The target is an SgcJ/EcaC family oxidoreductase from Actinomycetes; the sequence may be one domain of it.

Target: MDSSTERAEREVRLAVARLMSAADRLDLEEFVAMFHADADFHNPIGMVSRGRDEIRSLHEKLYSPTPPPGFPTFTDAASTGGVQAVRVLRQDVAIVDWHWTQTGARADEKEWPPREGTNTTVWTRDEGGEWRVAAWRDKDFPPGFDRPPGH

Starting binder, a 71-residue minibinder: MPDPYRLSKKERRALLANIDQFEEGYRPSIREIVAASEAGRPDSLSEPLRYYAMMLRRYAAIFFLDPDDPD

A model of the two together, with the target as the first chain:
């Protein structure tokens, strides 16, 4: 029995939950705080952001409570799915995979089509015991792929 | 309703001006998408590229476009 591995998994699952809650509430500063200062972020369309300032800039309008006309809002969006795997590599290093589906995003009162994808993150814990994202990798499922049902 | 994957002149300009923010493997696809819309033939794109174009339009409005720019 490896109690340090079990503790690390519990801690990182709580950190993931905090990050997901910040994203669901569109709390930009809390979301950004869940990343290491030099985190490497790849979003679903292939953009690369390095560090909190670039990650913040990338999400600024997306998390705005008053987006410009025609811009999407996620105020009523719902994400379903969740953590698919947590792999503790070291007591201070973990990989978290999750599957996500987003519905209810709107622009100009029109609902966007549902979106689906996967995410892989590398988390590290600092000396103070805080787990933060070191690497973030999103992928959307592109249209035109034949997919088995439920995938 | 306009095609959701047809890029406006403003969107094409914004994507090309910011193409270095994308991983290198994505850049040829972005250029193909821009060129198809510039030629008035966005329907010539493959289904995966039309989806990617739609995503670029949605995210470009968020990430690159100046809301004060009327174009």
């Amino acid at each position: 029995m490896d109690s340090s591995t079990e503790r690390a998994e519990r801690e990182v699952r709580l950190a993931v939950a905090r990050l997901m809650s910040a994203a669901d509430r569109l709390d930009l500063e809390e979301f950004v705080a869940m990343f290491h200062a030099d985190a490497d972020f790849h979003n679903p369309i292939g953009m690369v952001s390095r560090g909190r300032d670039e990650i913040r800039s990338l999400h600024e309008k997306l998390y705005s409570p008053t987006p410009p006309p025609g811009f999407p809002t996620f105020t009523d969006a719902a994400s379903t799915g969740g953590v698919q795997a947590v792999r503790v590599l070291r007591q201070d290093v973990a990989i978290v995979d999750w599957h996500w589906t987003q519905t209810g995003a709107r622009a100009d009162e029109k609902e966007w089509p549902p979106r689906e994808g996967t995410n892989t993150t590398v988390w590290t814990r600092d000396e103070g015991g805080e787990w933060r994202v070191a690497a973030w990798r999103d992928k959307d499922f592109p249209p035109g792929f034949d997919r088995p049902p439920g995938h | 309703m306009p095609d959701p994957y047809r890029l406006s002149k403003k969107e094409r300009r914004a994507l090309l001006a910011n193409i270095d923010q994308f991983e290198e493997g994505y850049r040829p696809s972005i250029r193909e998408i821009v060129a198809a819309s510039e030629a008035g033939r966005p329907d010539s794109l493959s289904e995966p590229l039309r989806y990617y174009a739609m995503m670029l339009r949605r995210y470009a409005a968020i990430f690159f476009l100046d809301p004060d720019d009327p174009d």

All structures here are models, and every effect is judged by computation on the modelled interface, not by experiment.

## Round 1: Met55Phe, Ala61Met, Pro67Glu

Three mutations go into the starting binder together. Met55, on helix 3, packs against the target's Ile45, a loop residue. Ala61, on the same helix, only grazes target Phe71, and Pro67, in the tail loop, rests on target Pro68.

The modelled interaction gets weaker, so the starting design remains the best design so far. Phe55 leaves Ile45 and sits against target Pro142 instead, Met61 finds no lasting contact, and Glu67 stays on Pro68. A likely factor is that a bulky aromatic ring suits the spot by Ile45 less well than methionine, though the three changes cannot be separated.

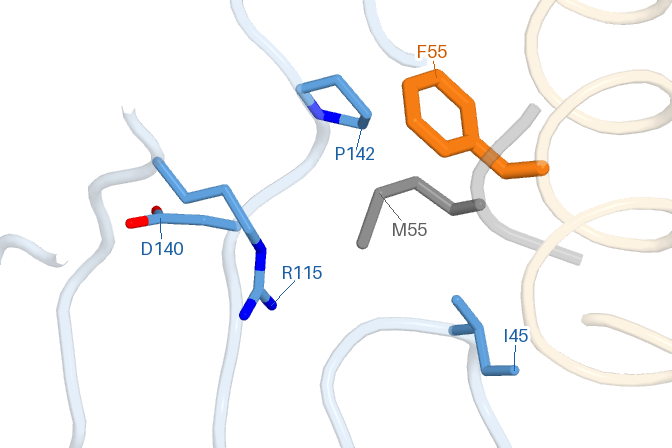
Close-up of Met55Phe, with the old side chain in gray, the new one in orange and the target's Ile45, Arg115, Asp140 and Pro142 in blue. Each close-up shows one of several predicted models, with close polar atoms joined by dashes; the text counts only contacts that most of the models share.

## Round 2: Arg58Gln, Ala61Gly

Both mutations are on helix 3 of the binder. Arg58 lies against target Trp112, in a loop, and Ala61 lightly touches target Phe71.

Predicted binding is unchanged, and neither mutation is carried forward. Gln58 still packs against Trp112, and Gly61 still brushes Phe71. The positive charge of arginine is probably not essential here, since a neutral side chain keeps the same contact.

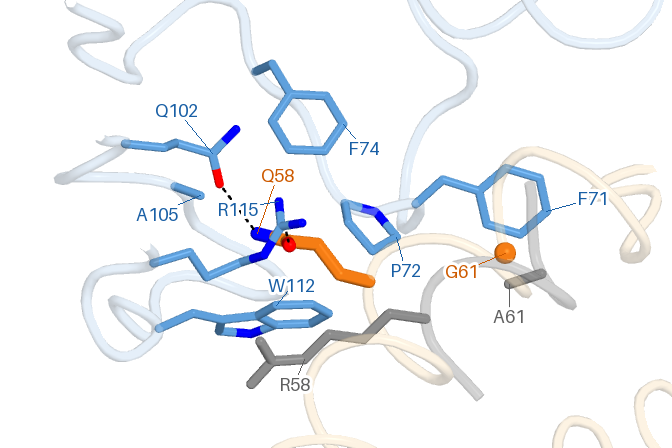
Close-up of Arg58Gln and Ala61Gly, with the target's Phe71, Pro72, Phe74, Gln102, Ala105, Trp112 and Arg115.

## Round 3: Glu47Pro, Met55Gln

Glu47, on helix 3, has no lasting contact with the target. Met55 is back in place, packed on target Ile45, and this time it becomes glutamine.

The pair is computed to be favorable, and both mutations enter the best design so far. Gln55 keeps the packing on Ile45 and adds a hydrogen bond to the target's Asp140, on a strand. That fits simple chemistry: a polar side chain can pair with an acidic one, which methionine cannot do. Pro47 touches nothing on the target, so its share in the gain is unknown.

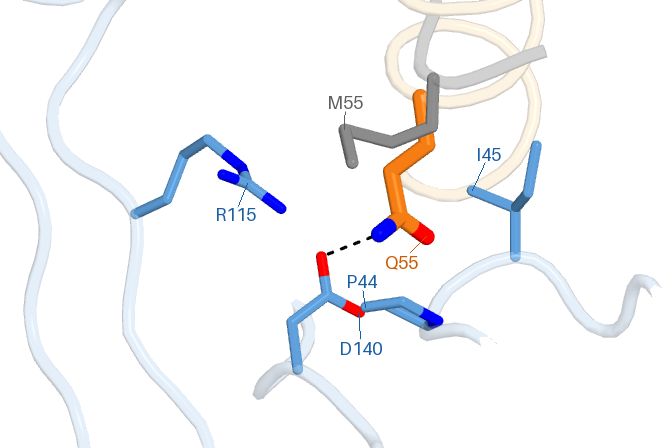
Close-up of Met55Gln, with the target's Pro44, Ile45, Arg115 and Asp140.

## Round 4: Tyr26Phe

This single mutation is on helix 2. Tyr26 packs on the target's Ile45 and Gly46 and hydrogen-bonds to its Lys139. Phenylalanine keeps the ring but drops the hydroxyl.

The computation sees no real difference, and Tyr26 stays. Phe26 holds on to Gly46 but gives up Ile45 and the hydrogen bond to Lys139, while the binder's Phe63 picks up target Leu62. With only one residue changed, the bond to Lys139 seems to count for little in the prediction.

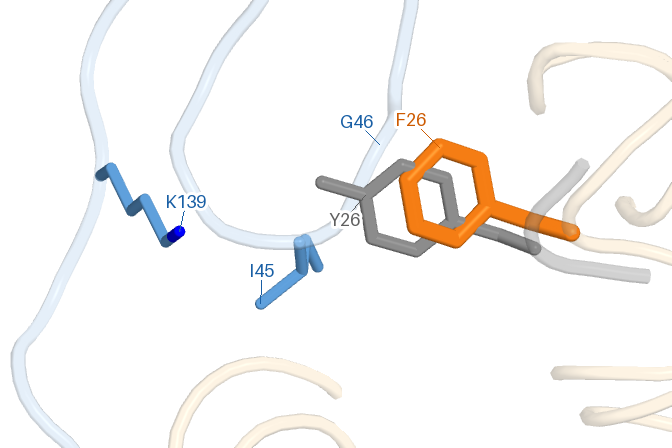
Close-up of Tyr26Phe, with the target's Ile45, Gly46 and Lys139.

## Round 5: Gln21Asp

Gln21 ends helix 1 in the contact region. Its link to the target is a hydrogen bond between its own backbone and that of Val48, a strand residue.

Swapping in aspartate leaves predicted binding about where it was, and the best design so far keeps Gln21. The backbone bond to Val48 survives, as might be expected of a contact that does not use the side chain. Nearby, the binder's Tyr59 gains contact with target Asp140, and Tyr26 loses its packing on Ile45.

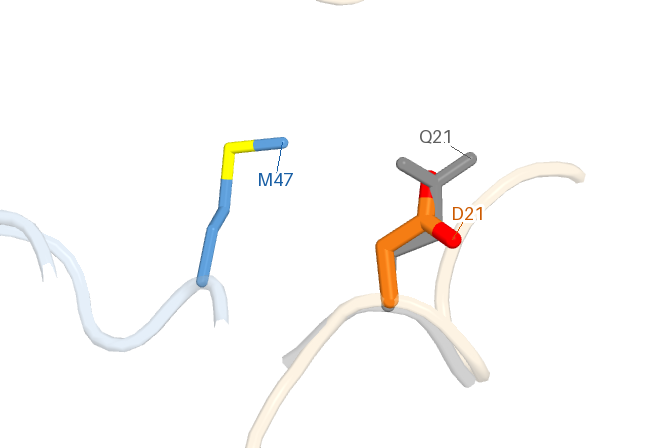
Close-up of Gln21Asp, with the target's Met47.

## Round 6: Tyr51Arg, Tyr59His

Two helix 3 tyrosines change at once. Tyr51 hydrogen-bonds to target Asp140 and to the backbone of target Phe141, and packs along Phe141, Pro142 and Pro143. Tyr59 packs on target Ile45 and hydrogen-bonds to target Arg115.

Together they are predicted to destabilize the complex, and both are dropped. Arg51 does little more than graze Pro142. His59 stays on Ile45 but trades its Arg115 bond for one to Asp140. The loss of an aromatic ring beside Phe141 and the prolines is a plausible cause, although the histidine may contribute.

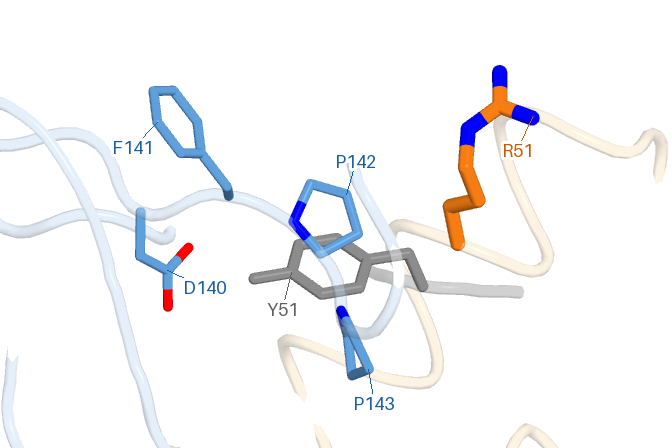
Close-up of Tyr51Arg, with the target's Asp140, Phe141, Pro142 and Pro143.

## Round 7: Phe22Tyr, Tyr52Trp

Phe22, in the loop after helix 1, packs on target Ile45, Gly46 and Met47. Tyr52, on helix 3, packs on Ile45 and hydrogen-bonds to that residue's backbone.

The modelled interaction weakens, and the best design so far is kept as it was. Tyr22 retains Gly46 and Met47 but not Ile45. Trp52 retains the hydrogen bond but not the packing, and the binder's Gln55 also comes off Ile45. The reduced nonpolar contact around Ile45 may explain the result; which mutation matters more is unresolved.

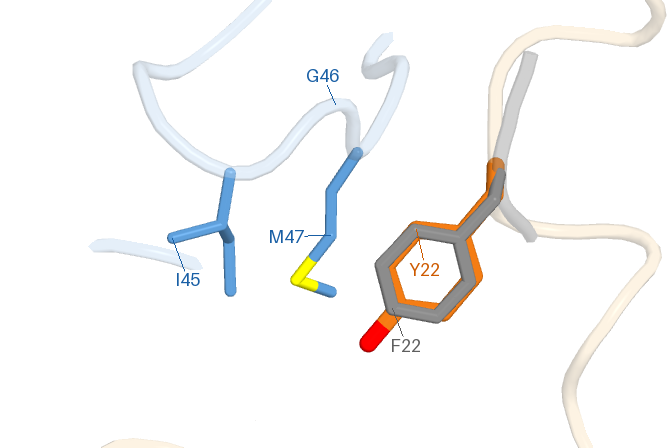
Close-up of Phe22Tyr, with the target's Ile45, Gly46 and Met47.

## Round 8: Met54Glu, Ile62Ala

Met54 is on helix 3 but makes no steady contact with the target. Ile62, further along that helix, packs on target Leu62, Phe71 and Pro72.

This pair is predicted to stabilize the complex, and both mutations are carried forward. Ala62 gives up Leu62 but still packs on Phe71 and Pro72, while the binder's Glu23 gains contact with target Gly46. Perhaps the smaller side chain fits more easily against Phe71 and Pro72. Glu54 still touches nothing on the target, and the contacts do not show how much it adds.

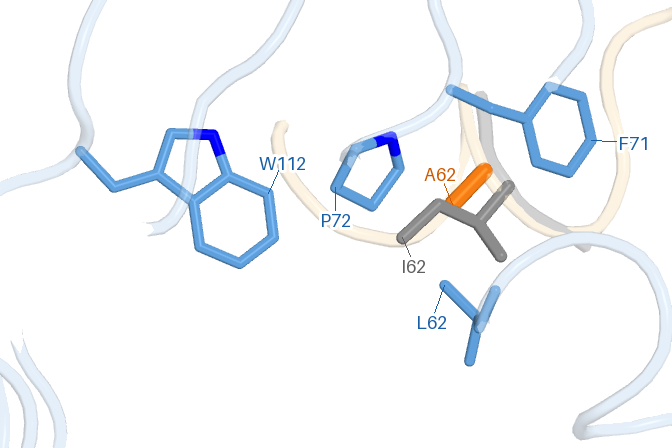
Close-up of Ile62Ala, with the target's Leu62, Phe71, Pro72 and Trp112.

## Round 9: Gln21Arg, Tyr59Lys, Phe63Asp

Gln21 again offers its backbone bond to target Val48. Tyr59 packs on target Ile45 and Trp112 and hydrogen-bonds to Arg115. Phe63, on helix 3, packs on target Met47, Leu58 and Leu62.

Predicted binding is sharply reduced, and all three mutations are rejected. The model no longer places the binder reliably, so there are no new contacts to interpret. Putting charged side chains where two aromatic rings met nonpolar target residues is the likely problem, but the trio is not separated.

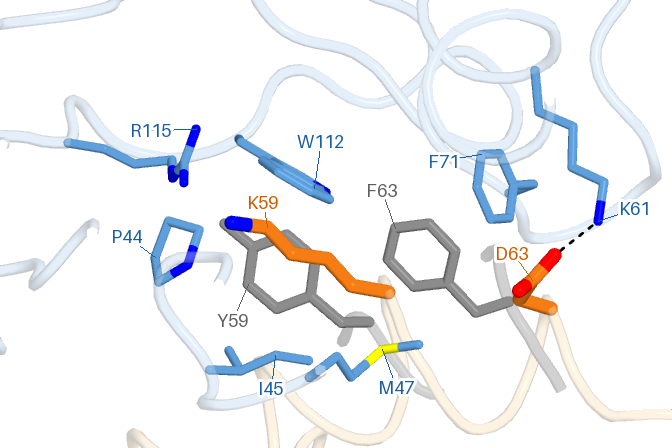
Close-up of Tyr59Lys and Phe63Asp, with the target's Pro44, Ile45, Met47, Lys61, Phe71, Trp112 and Arg115.

## Round 10: Phe22Tyr, Gln55Gly

Phe22 packs on target Ile45, Gly46 and Met47, and Gln55 hydrogen-bonds to target Asp140. The first gains a hydroxyl; the second loses its whole side chain.

The combination is computed to be unfavorable, and neither mutation is kept. Tyr22 holds all three of its contacts. Gly55 merely brushes Ile45, and the bond to Asp140 is gone, as it must be without a side chain to make it. That loss probably contributes, but Tyr22 cannot be cleared.

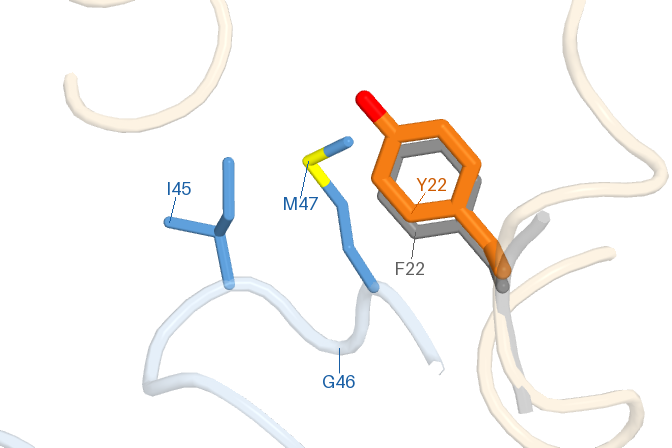
Close-up of Phe22Tyr, with the target's Ile45, Gly46 and Met47.

## Round 11: Phe22Leu, Gln55Ser

The same two positions change again, from the same contacts: Phe22 on Ile45, Gly46 and Met47, and Gln55 bonded to Asp140.

The modelled interaction becomes much weaker, and the best design so far stands. Leu22 reaches only Met47, and Ser55 makes just faint contact with Ile45 and Asp140. Both replacements are smaller than the originals, which probably leaves each short of its partners.

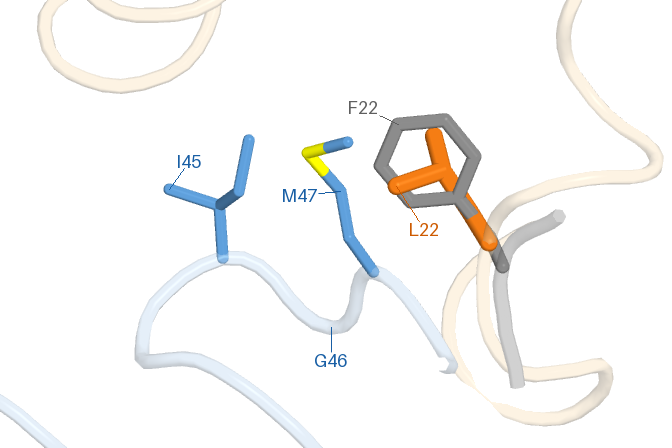
Close-up of Phe22Leu, with the target's Ile45, Gly46 and Met47.

## Round 12: Tyr26Arg

Tyr26 on helix 2 changes alone, now to a long, positively charged side chain. The tyrosine packs on target Ile45 and Gly46 and hydrogen-bonds to target Lys139.

Predicted binding is improved, and Arg26 joins the best design so far. The contacts do not explain why: Arg26 packs on Gly46 but loses Ile45 and Lys139, and the binder's Phe22 loses Gly46. Because nothing else changes, the gain does belong to this mutation.

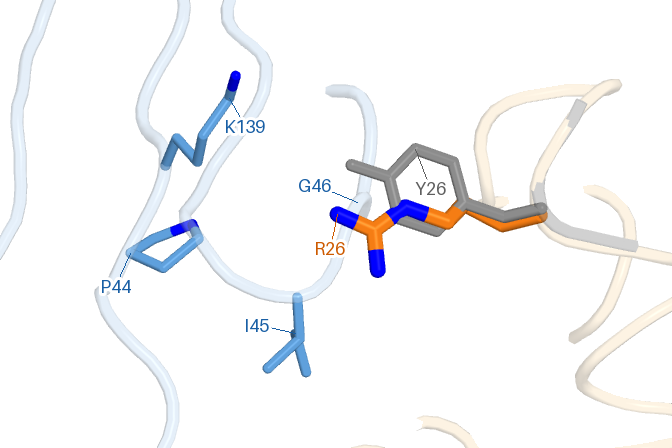
Close-up of Tyr26Arg, with the target's Pro44, Ile45, Gly46 and Lys139.

## Round 13: Ser8Thr, Asp43Ser

Both residues are in binder loops, and neither has a lasting contact with the target.

The pair is predicted to destabilize the complex severely, and it is discarded. The binder's placement is no longer dependable in the model. Since neither original residue touches the target, the contacts offer no explanation, and the two mutations cannot be told apart.

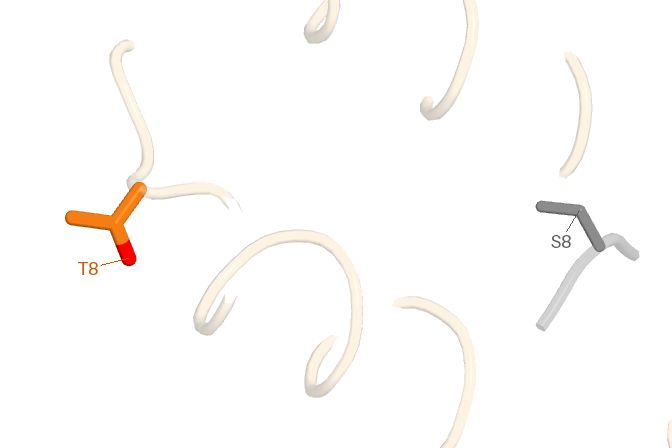
Close-up of Ser8Thr, with the variant laid onto the earlier design's pose and no target residue close enough to be drawn.

## Round 14: Gln21Lys, Tyr59Phe, Phe63Tyr

Gln21 has its backbone bond to target Val48. Tyr59 packs on target Ile45 and Trp112 and hydrogen-bonds to Arg115. Phe63 packs on target Met47, Leu58 and Leu62. Here one ring loses a hydroxyl and another gains one.

The modelled interaction gets stronger, and all three mutations are adopted. Lys21 keeps the backbone bond. Phe59 keeps both packing partners without the Arg115 bond. Tyr63 packs on Met47, Leu58 and Phe71, and its side chain hydrogen-bonds to the backbone of Leu58. That new bond is a reasonable source of the gain, but the three effects are not isolated.

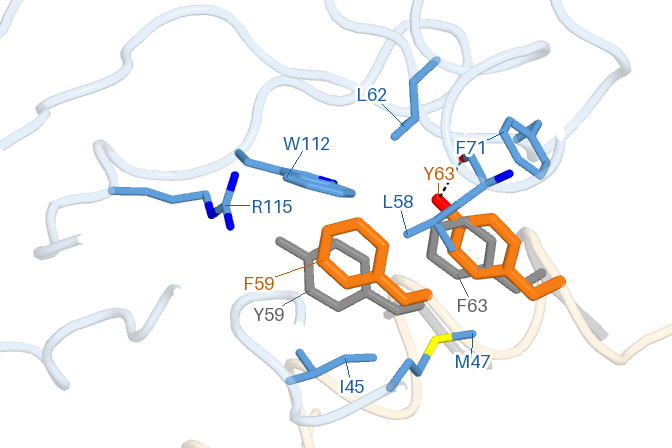
Close-up of Phe63Tyr and Tyr59Phe, with the target's Ile45, Met47, Leu58, Leu62, Phe71, Trp112 and Arg115.

## Round 15: Phe22Tyr, Ala62Ser

Phe22 now packs on target Gly46 and Met47, and Ala62 on target Phe71 and Pro72. Each mutation adds a hydroxyl.

Predicted binding falls steeply, and the best design so far is unchanged. No trustworthy arrangement of the complex emerges. Adding polar groups against largely nonpolar surroundings may be the cause, but this pair alone cannot show which one matters.

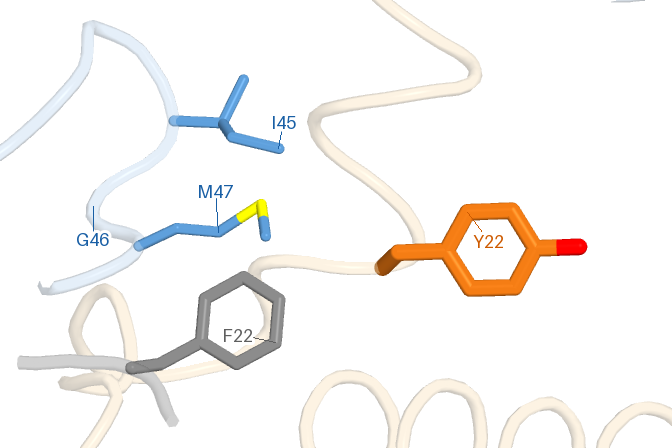
Close-up of Phe22Tyr, with the variant laid onto the earlier design's pose and the target's Ile45, Gly46 and Met47.

## Round 16: Phe22Tyr

Now the loop mutation is tested by itself, with Phe22 packed on target Gly46 and Met47 as before.

On its own it is computed to be strongly unfavorable, and Phe22 stays. The modelled complex again lacks a reliable pose. The extra hydroxyl may be poorly tolerated beside Met47. This mutation is enough to account for the previous round's drop, which leaves Ser62 unjudged.

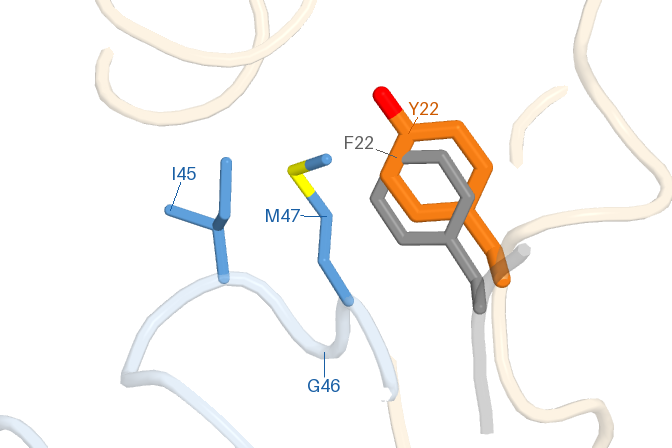
Close-up of Phe22Tyr, with the target's Ile45, Gly46 and Met47.

## Round 17: Glu23Gln, Ala62Leu

Glu23, in the loop beside Phe22, hydrogen-bonds to target His42, packs on His42 and Gly46, and shares a backbone-to-backbone hydrogen bond with Gly46. Ala62 packs on target Phe71 and Pro72.

The modelled interaction is much weaker, and neither mutation is accepted. The binder again has no dependable position. Losing the negative charge near His42, or crowding Phe71 and Pro72 with a larger side chain, could be responsible; the two are not separated.

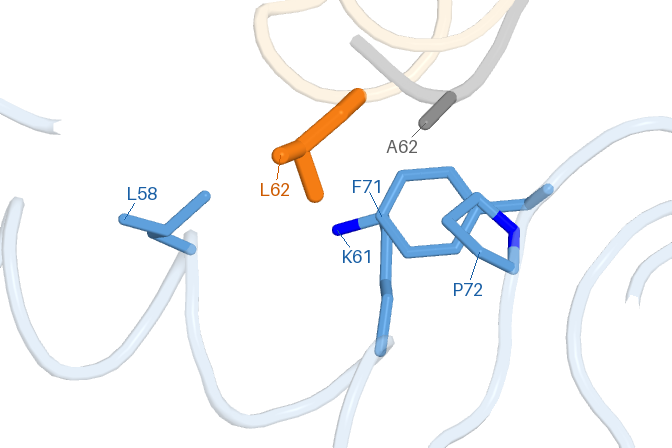
Close-up of Ala62Leu, with the target's Leu58, Lys61, Phe71 and Pro72.

## The best design

The design adopted in round 14 is the best overall, and its predicted binding is far better than that of the starting binder.

Best design: MPDPYRLSKKERRALLANIDKFEEGRRPSIREIVAASEAGRPDSLSPPLRYYAEQLRRFAAAYFLDPDDPD

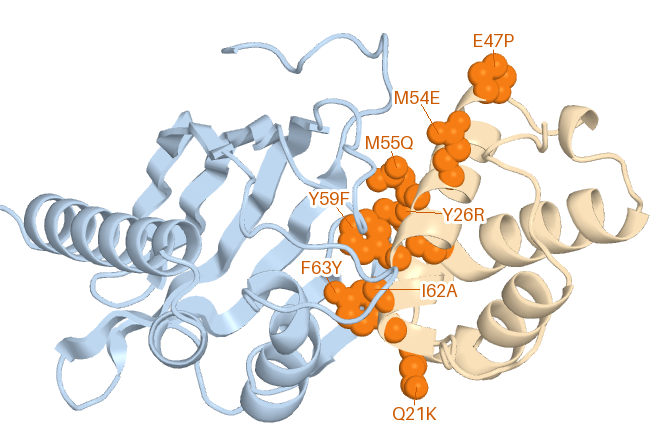
The whole final complex, with the target in pale blue, the binder in pale orange and the side chains that differ from the start as orange spheres.

## What this target wants from a binder

The predictions favor a binder whose helix 3 and the loop after helix 1 carry most of the interface. In that loop, position 22 wants phenylalanine against target Gly46 and Met47. Tyrosine fails there alone in the later design, and leucine fares badly alongside another change. Glu23 is worth keeping for its contacts with His42 and Gly46, although its replacement was never tested alone.

On helix 3, position 55 favors a polar side chain long enough to reach Asp140: glutamine is in the improved design, while phenylalanine, glycine and serine all appear in weaker combinations. Positions 51 and 59 favor aromatic rings, the first along Phe141 and the prolines after it, the second against Ile45 and Trp112. Position 63 also favors an aromatic, with tyrosine in the best design and aspartate in a failed trio. Position 62 seems to prefer a small nonpolar residue beside Phe71 and Pro72, but every test there came with another mutation.

Position 26 favors arginine over tyrosine, and in the final model it hydrogen-bonds to the backbone of Pro44. Position 21 is more tolerant, because its contact runs through the backbone. The main things to avoid are charge in place of the aromatic residues, and short side chains facing Asp140. Residues away from the interface also deserve caution, since changing Ser8 and Asp43 together is predicted to be very costly for no visible reason.